The target is the NinB protein from Dyadobacter, possibly a single domain of it: MEQTFIIANEQVRKNAMSALMDAPIGSGVSFTKKKKTRQQEKYLHVIINIICKHNGADPDDLKDDIKIPILGFTEHTHNGNTYVRVKSSKHISDDQYGKLIDAALIVADFLNIKIHPPSYYGYQFHDPRS

The starting binder is a nanobody: QVQLVESGGGLVQAGGSLRLSCAASGIDFPKLQFAWYRQDPGKQRALVARIFHSHLKTYDDSVKGRFTISRDNAKNTVHLQMNSLKPEDTAVYYCNAQEFLSGNEYWGQGTQVTVSS

Here is the predicted structure of the unmutated complex.
Amino acid sequence: MEQTFIIANEQVRKNAMSALMDAPIGSGVSFTKKKKTRQQEKYLHVIINIICKHNGADPDDLKDDIKIPILGFTEHTHNGNTYVRVKSSKHISDDQYGKLIDAALIVADFLNIKIHPPSYYGYQFHDPRS
Amino acid sequence: QVQLVESGGGLVQAGGSLRLSCAASGIDFPKLQFAWYRQDPGKQRALVARIFHSHLKTYDDSVKGRFTISRDNAKNTVHLQMNSLKPEDTAVYYCNAQEFLSGNEYWGQGTQVTVSS
């Protein structure tokens, strides 16, 4: 399972060290410069990966299951068959990402999977719904 | 209005199979998660199987390996394939749809499944 931390303070450093101590032999570890990637997107990926590890589900399949109710869908026809795809969106708003995270957490709750809060990983994001 | 209509129930001998179907209308089908519940006389409805949107599925331990939930988003239908049926599977089965974030639920009328020895 891939985990990523932004070491913004000493508590997050401690959390990262705890995760390293629990990592199985053969795990890879890397240190990279902080990216400007949206922190909500990173946290969503953390949740999805944890669920898939517990359940064995394909991560892309789970992403679709979470995204369709939030982003919508389109219908496409191929060889006479109609199928549904997640609506293409290059610019997911902060509000939409918040809903995607909520949906992923709801899935985890149904499966009795504990998910660490964003602060455990060093993520901070504005939640306009609170 | 959301409408869920179950079909496929009936009488079957132990060891046999049934396929329950739930036709959904008046809904934005891909935005809903679906489940099958069962109800025994005098008891509350109990979850049998859930499919979140297309891929992630969960089952009650008593039906794992015997029942399969699926959905066909093109036809707005949900199915429960019931194999290796036992008399203990006798119940009224209900189709359930739930909006993800709001939690709003919709129920079908139920279909009777009876498994004889």
């Amino acid at each position: 399972m891939e985990q990523t931390f932004i070491i913004a303070n000493e508590q997050v450093r401690k959390n990262a060290m705890s995760a390293l101590m629990d990592a199985p032999i053969g795990s890879g570890v890397s240190f990279t410069k902080k990216k400007k990637t949206r922190q909500q997107e990173k946290y969503l990926h953390v949740i999805i990966n944890i669920i898939c590890k517990h359940n064995g589900a394909d991560p892309d399949d789970l992403k679709d299951d979470i995204k369709i109710p939030i982003l919508g869908f389109t219908e496409h026809t191929h060889n006479g068959n109609t199928y549904v795809r997640v609506k293409s969106s290059k610019h997911i708003s902060d509000d939409q990402y918040g809903k995607l995270i909520d949906a992923a957490l709801i899935v985890a709750d149904f499966l009795n999977i504990k998910i660490h809060p964003p602060s455990y990983y060093g993520y901070q994001f504005h939640d306009p719904r609170s | 209005q959301v409408q869920l209509v179950e079909s496929g129930g009936g009488l079957v001998q132990a060891g046999g199979s049934l396929r329950l179907s739930c036709a959904a209308s008046g809904i934005d089908f891909p935005k809903l998660q679906f489940a099958w519940y069962r109800q025994d006389p005098g008891k509350q409805r109990a979850l049998v199987a859930r499919i979140f949107h297309s891929h992630l599925k969960t089952y009650d331990d008593s039906v794992k390996g015997r029942f399969t939930i699926s959905r066909d988003n093109a036809k707005n239908t949900v199915h429960l394939q019931m194999n290796s049926l036992k008399p203990e599977d006798t119940a009224v089965y209900y189709c359930n749809a739930q909006e993800f974030l709001s939690g709003n639920e919709y129920w079908g009328q139920g279909t009777q499944v009876t498994v004889s020895s």

The site is mostly helical, with acidic Asp61 and Asp65 alongside nonpolar residues such as Pro69, Ile70, Val107 and Phe110. Phe73 and Val84 lie on strands. Numbering runs sequentially along each chain and follows no antibody scheme. All structures and effects here come from computation, and none has been measured. Each trial mutates the parent, the best design up to that point.

Trial 1 puts glycine in place of Pro30 in CDR1 and phenylalanine in place of Leu101 in CDR3. The proline rests on the target's Phe73 and Val84, the leucine on its Ile70, Lys99 and Asp102. The pair is predicted to be tolerated, and the parent stays. Gly30 only grazes the target, while Phe101 meets its Pro69, Ile70, Ala103 and Ile106, so a loss and a gain may cancel.

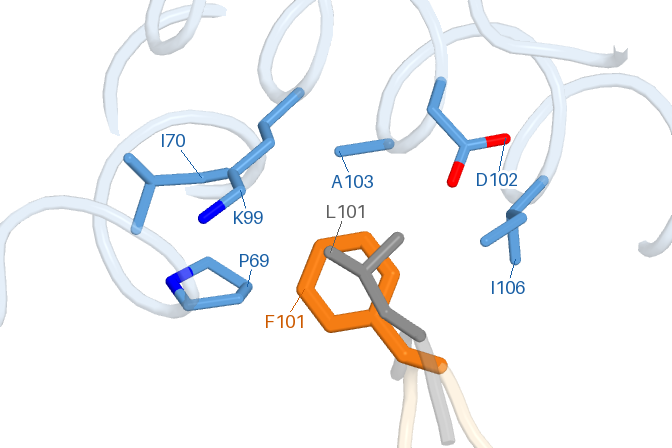
Phenylalanine in place of Leu101 near the target's Pro69, Ile70 and Ile106, with the old side chain gray, the new one orange and target residues blue. These views use one predicted model apiece and draw its polar contacts as dashes; some don't hold up in repeat predictions, and the text doesn't count them.

Trial 2 tries methionine in place of Leu56 in CDR2, whose backbone hydrogen-bonds to the target's Asp65, and isoleucine in place of Leu101, which touches the target's Ile70, Lys99 and Asp102. This design is predicted to bind worse. It has no reliable placement on the target, and neither mutation can be blamed separately.

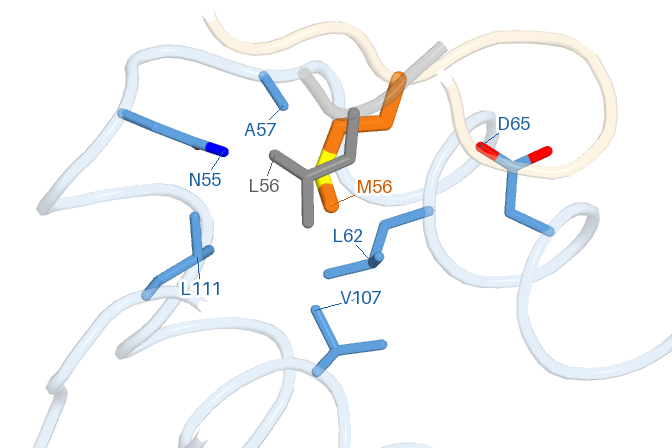
Methionine in place of Leu56, with the target's Leu62, Asp65 and Leu111.

Trial 3 has isoleucine in place of His53, a CDR2 residue that lies against the target's Asp65 and Pro69 and hydrogen-bonds to the Asp65 backbone. The mutation is predicted to be damaging. No dependable complex emerges, perhaps because a branched hydrocarbon can replace neither the flat ring nor its polar contact.

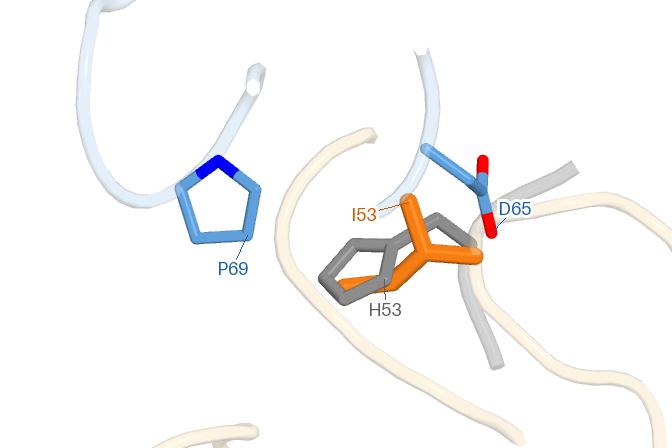
Isoleucine in place of His53, with the target's Asp65 and Pro69.

Trial 4 combines two CDR2 mutations, threonine in place of Ser54 and phenylalanine in place of Thr58. The serine's backbone bonds to the target's Asp65, and Thr58 touches its Leu111. Predicted binding is worse. Both mutations add bulk, but the binder's position is too uncertain to show whether either causes crowding.

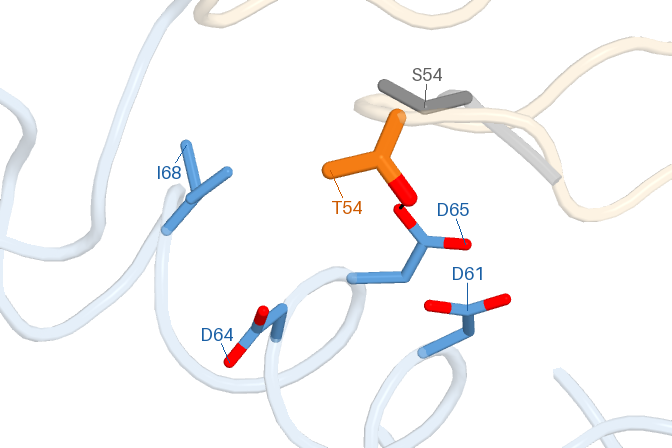
Threonine in place of Ser54, with the target's Asp61, Asp64 and Asp65.

Trial 5 puts methionine in place of Pro30, which sits on the target's Phe73 and Val84. The design is predicted to bind far better and becomes the parent. Met30 lies against Phe73, and the binder's Phe52 gains the target's Leu111, though a few other contacts lapse. A flexible nonpolar chain may fit the aromatic ring better, but the contacts alone do not explain so large a gain.

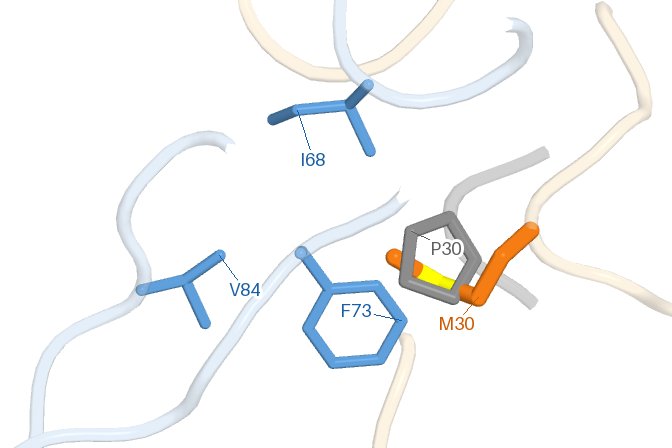
Methionine in place of Pro30, with the target's Ile68, Phe73 and Val84.

Trial 6 introduces tryptophan in place of Phe100 in CDR3, which in this parent touches only the target's Pro69. The change is predicted to be advantageous and is carried forward. Trp100 keeps Pro69 and reaches the target's Ala103 and Val107, suggesting that the larger ring spans this nonpolar helical surface more fully.

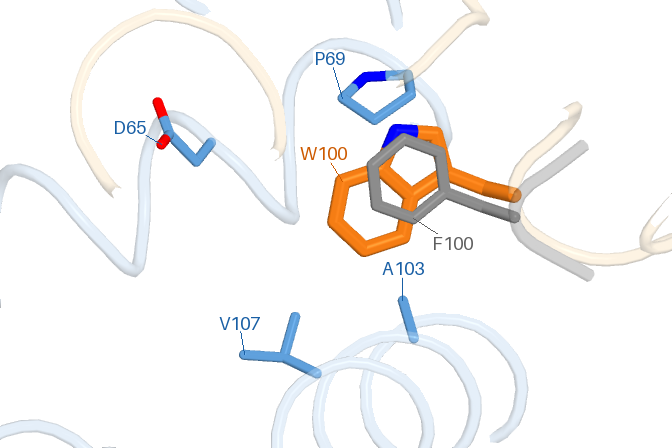
Tryptophan in place of Phe100, with the target's Pro69, Ala103 and Val107.

Trial 7 tests tyrosine in place of Arg50, a CDR2 residue lying against the target's Phe110. Binding is predicted to be far worse, and the model finds no convincing arrangement. Arginine's flexible chain and positive charge can both suit an aromatic face, and a rigid, neutral ring may be a poor substitute.

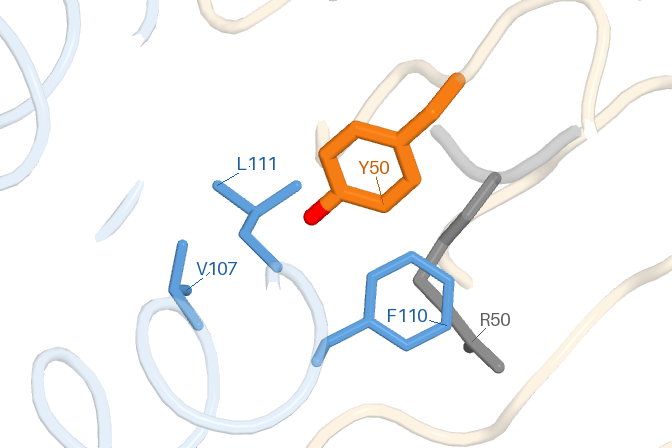
Tyrosine in place of Arg50, with the target's Val107, Phe110 and Leu111.

Trial 8 pairs valine in place of Leu56 with arginine in place of Gly103 in CDR3. Leu56 now touches the target's Leu62 as well as bonding to Asp65, while the glycine has no consistent contact. Together they are predicted to be advantageous, and both enter the parent. Val56 keeps the backbone bond and nestles among the target's Ala57, Asp61, Leu62 and Asp65. Arg103 lies along the target's Ile106 and forms a salt bridge with its Asp109. The binder's Gln33 and Gln98 also pick up the target's Phe110. A closer fit, the charge pair or both could account for the gain.

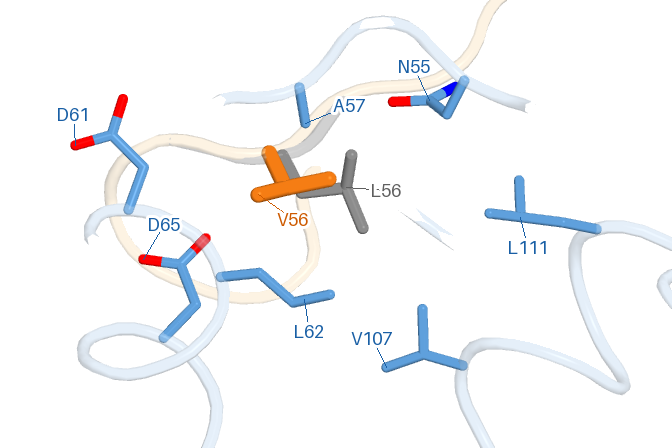
Valine in place of Leu56, with the target's Ala57, Asp61, Leu62 and Asp65.

Trial 9 puts tryptophan in place of Arg103, the partner of the target's Ile106 and Asp109. The prediction is for far worse binding. Trp103 makes no lasting contact, which suggests that charge and reach serve this position better than bulk. Since tryptophan may bring its own penalty, this does not establish arginine's share of the earlier gain.

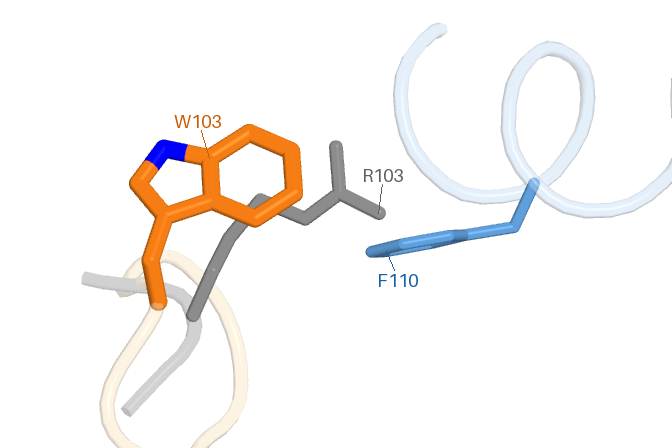
Tryptophan in place of Arg103 near the target's Phe110, with the old binder laid onto the new pose.

Trial 10 takes phenylalanine in place of Leu101 on its own, where the leucine touches the target's Ile70 and Lys99. Predicted binding is essentially unchanged, so leucine stays. The ring adds the target's Asp102, Ala103 and Ile106, but the binder's Gln33, His53 and Val56 each lose some packing. The extra bulk seems to redistribute contact without improving the fit.

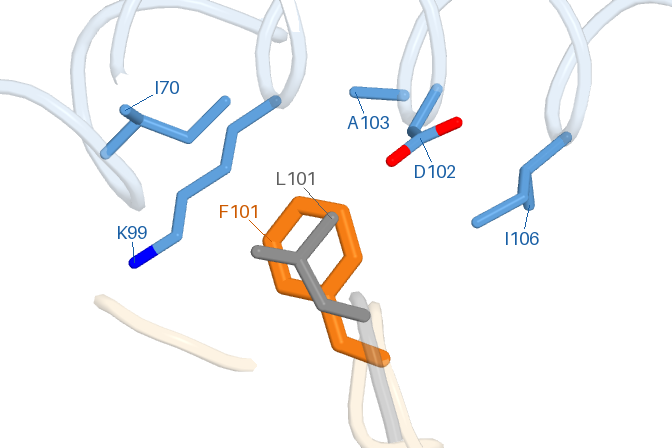
Phenylalanine in place of Leu101, with the target's Ile70, Lys99 and Ile106.

Trial 11 combines isoleucine in place of His53 with valine in place of Gln98 in CDR3. The histidine bonds through its backbone to the target's Asp65 and touches Asp65, Ile68 and Pro69, while the glutamine rests on the target's Phe110. The pair is predicted to be severely damaging, and no trustworthy complex results. Ile53 could be responsible, given trial 3, so valine's effect is unknown.

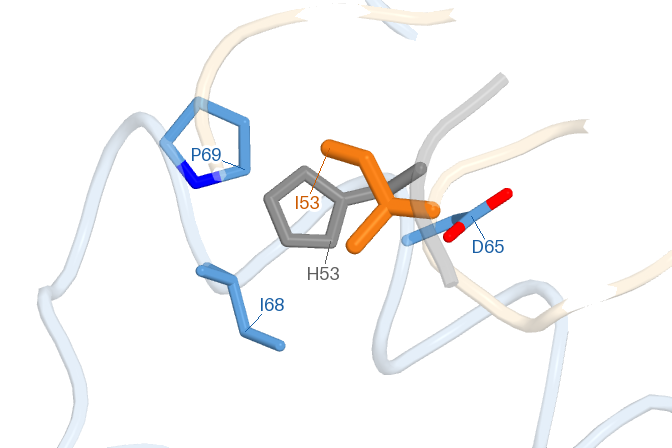
Isoleucine in place of His53, with the target's Asp65, Ile68 and Pro69.

Trial 12 brings leucine in place of Gln33 in CDR1 and phenylalanine in place of Arg50. Both old residues touch the target's Phe110. The design is predicted to bind far worse. Phe50 meets the target's Val107 and Phe110, but Leu33 only brushes the surface. The binder's Phe52 shifts from the target's Phe110 and Leu111 to its Asp65 and Ile66, and His53 loses its backbone bond. The more hydrophobic pair appears to unsettle CDR2, although the two effects cannot be separated.

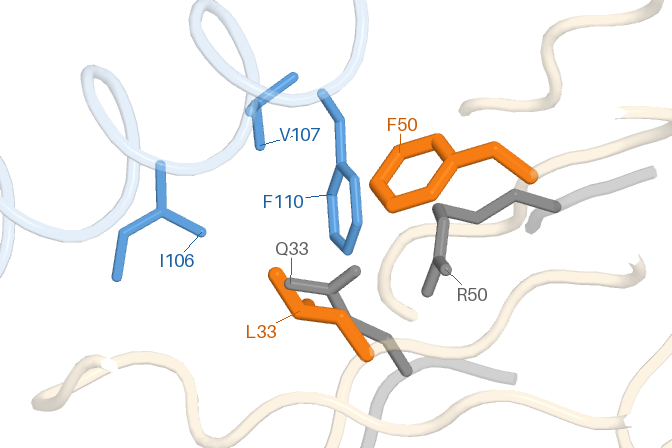
Phenylalanine in place of Arg50 and leucine in place of Gln33, with the target's Ile106, Val107 and Phe110.

Trial 13 places arginine in place of Gln98, another neighbor of the target's Phe110. This is predicted to be strongly damaging, leaving the binding mode unresolved. Possibly the spot suits a neutral amide and cannot accommodate a longer, charged chain.

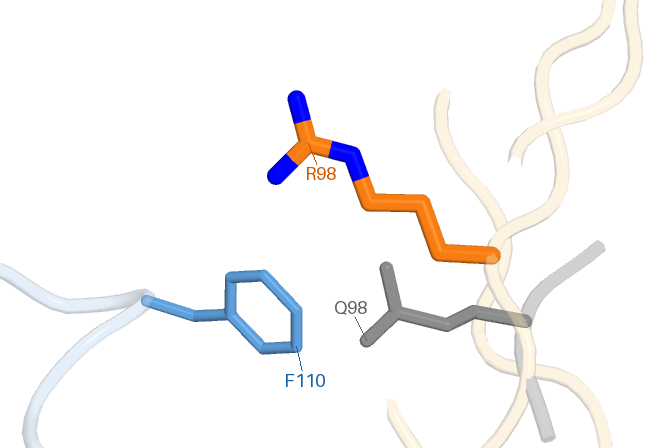
Arginine in place of Gln98, with the target's Phe110.

Trial 14 applies isoleucine in place of His53 alone to the current parent, where the histidine meets the target's Asp65, Ile68 and Pro69. Far worse binding is predicted, again without a credible complex. The gains elsewhere apparently do not relieve the need for this polar ring, and this mutation alone could explain trial 11.

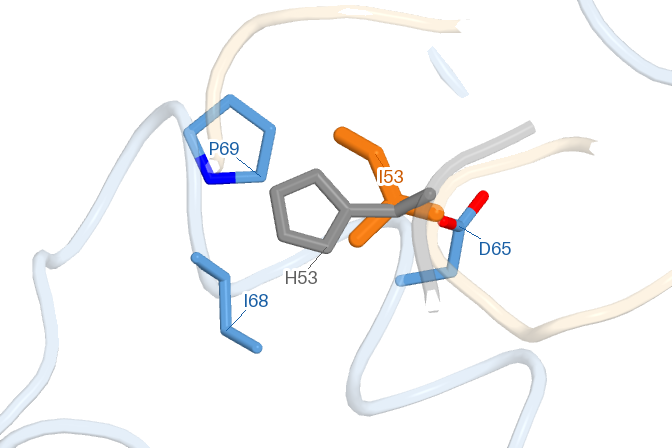
Isoleucine in place of His53, beside the target's Asp65, Ile68 and Pro69.

Trial 15 uses glutamine in place of Ser54, whose backbone bonds to the target's Asp65. The mutation is predicted to be tolerated without benefit, and serine is retained. Gln54 makes the same bond, probably because it needs no particular side chain. Added size at this position is therefore an unlikely explanation for trial 4, though threonine's branching might matter.

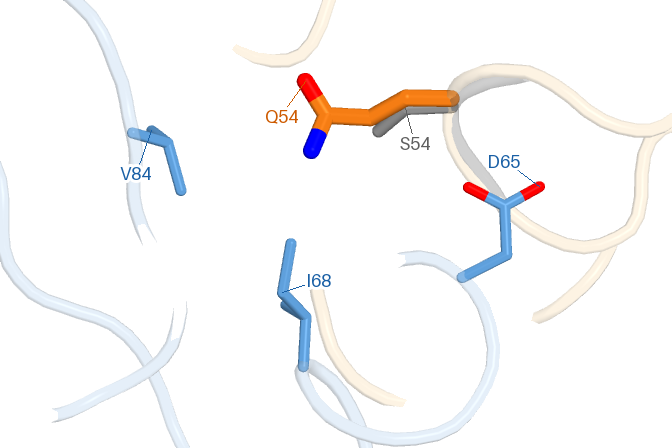
Glutamine in place of Ser54, with the target's Asp65, Ile68 and Val84.

Trial 16 puts glutamate in place of Lys31 in CDR1, which only skims the target's Pro69. The charge reversal is predicted to be neutral, and the parent stands. Glu31 is just as peripheral, so charge here seems to matter little.

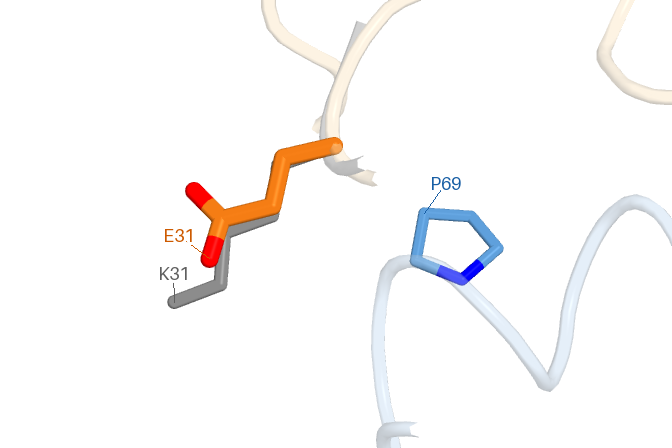
Glutamate in place of Lys31, with the target's Pro69.

The best design carries Met30, Val56, Trp100 and Arg103. It is predicted to bind far better than the start, with a confidently modelled interface: QVQLVESGGGLVQAGGSLRLSCAASGIDFMKLQFAWYRQDPGKQRALVARIFHSHVKTYDDSVKGRFTISRDNAKNTVHLQMNSLKPEDTAVYYCNAQEWLSRNEYWGQGTQVTVSS

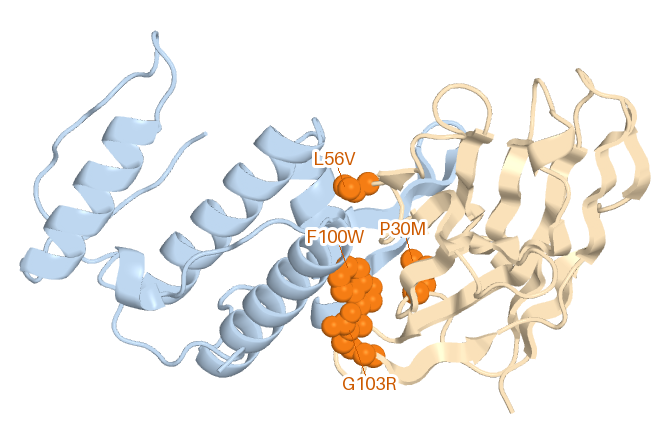
The final complex, with the target pale blue, the binder pale orange and side chains that differ from the start as orange spheres.

The predictions favor a binder whose CDR2 backbone, from position 53 to 56, hydrogen-bonds to the target's Asp65, helped by the His55 side chain and with histidine kept at 53. They favor methionine at 30 against the target's Phe73 and Val84, and a large aromatic at 100 across its Pro69, Ala103 and Val107. Compact valine at 56 and positively charged arginine at 103, facing the target's Asp109, are favored as a pair. Around the target's Phe110, the preferred arrangement keeps the binder's Gln33, Arg50, Phe52 and Gln98.

The predictions argue against isoleucine at 53, tyrosine at 50, phenylalanine at 50 together with leucine at 33, arginine at 98 and tryptophan at 103. Positions 31, 54 and 101 accept glutamate, glutamine and phenylalanine respectively, with no predicted gain.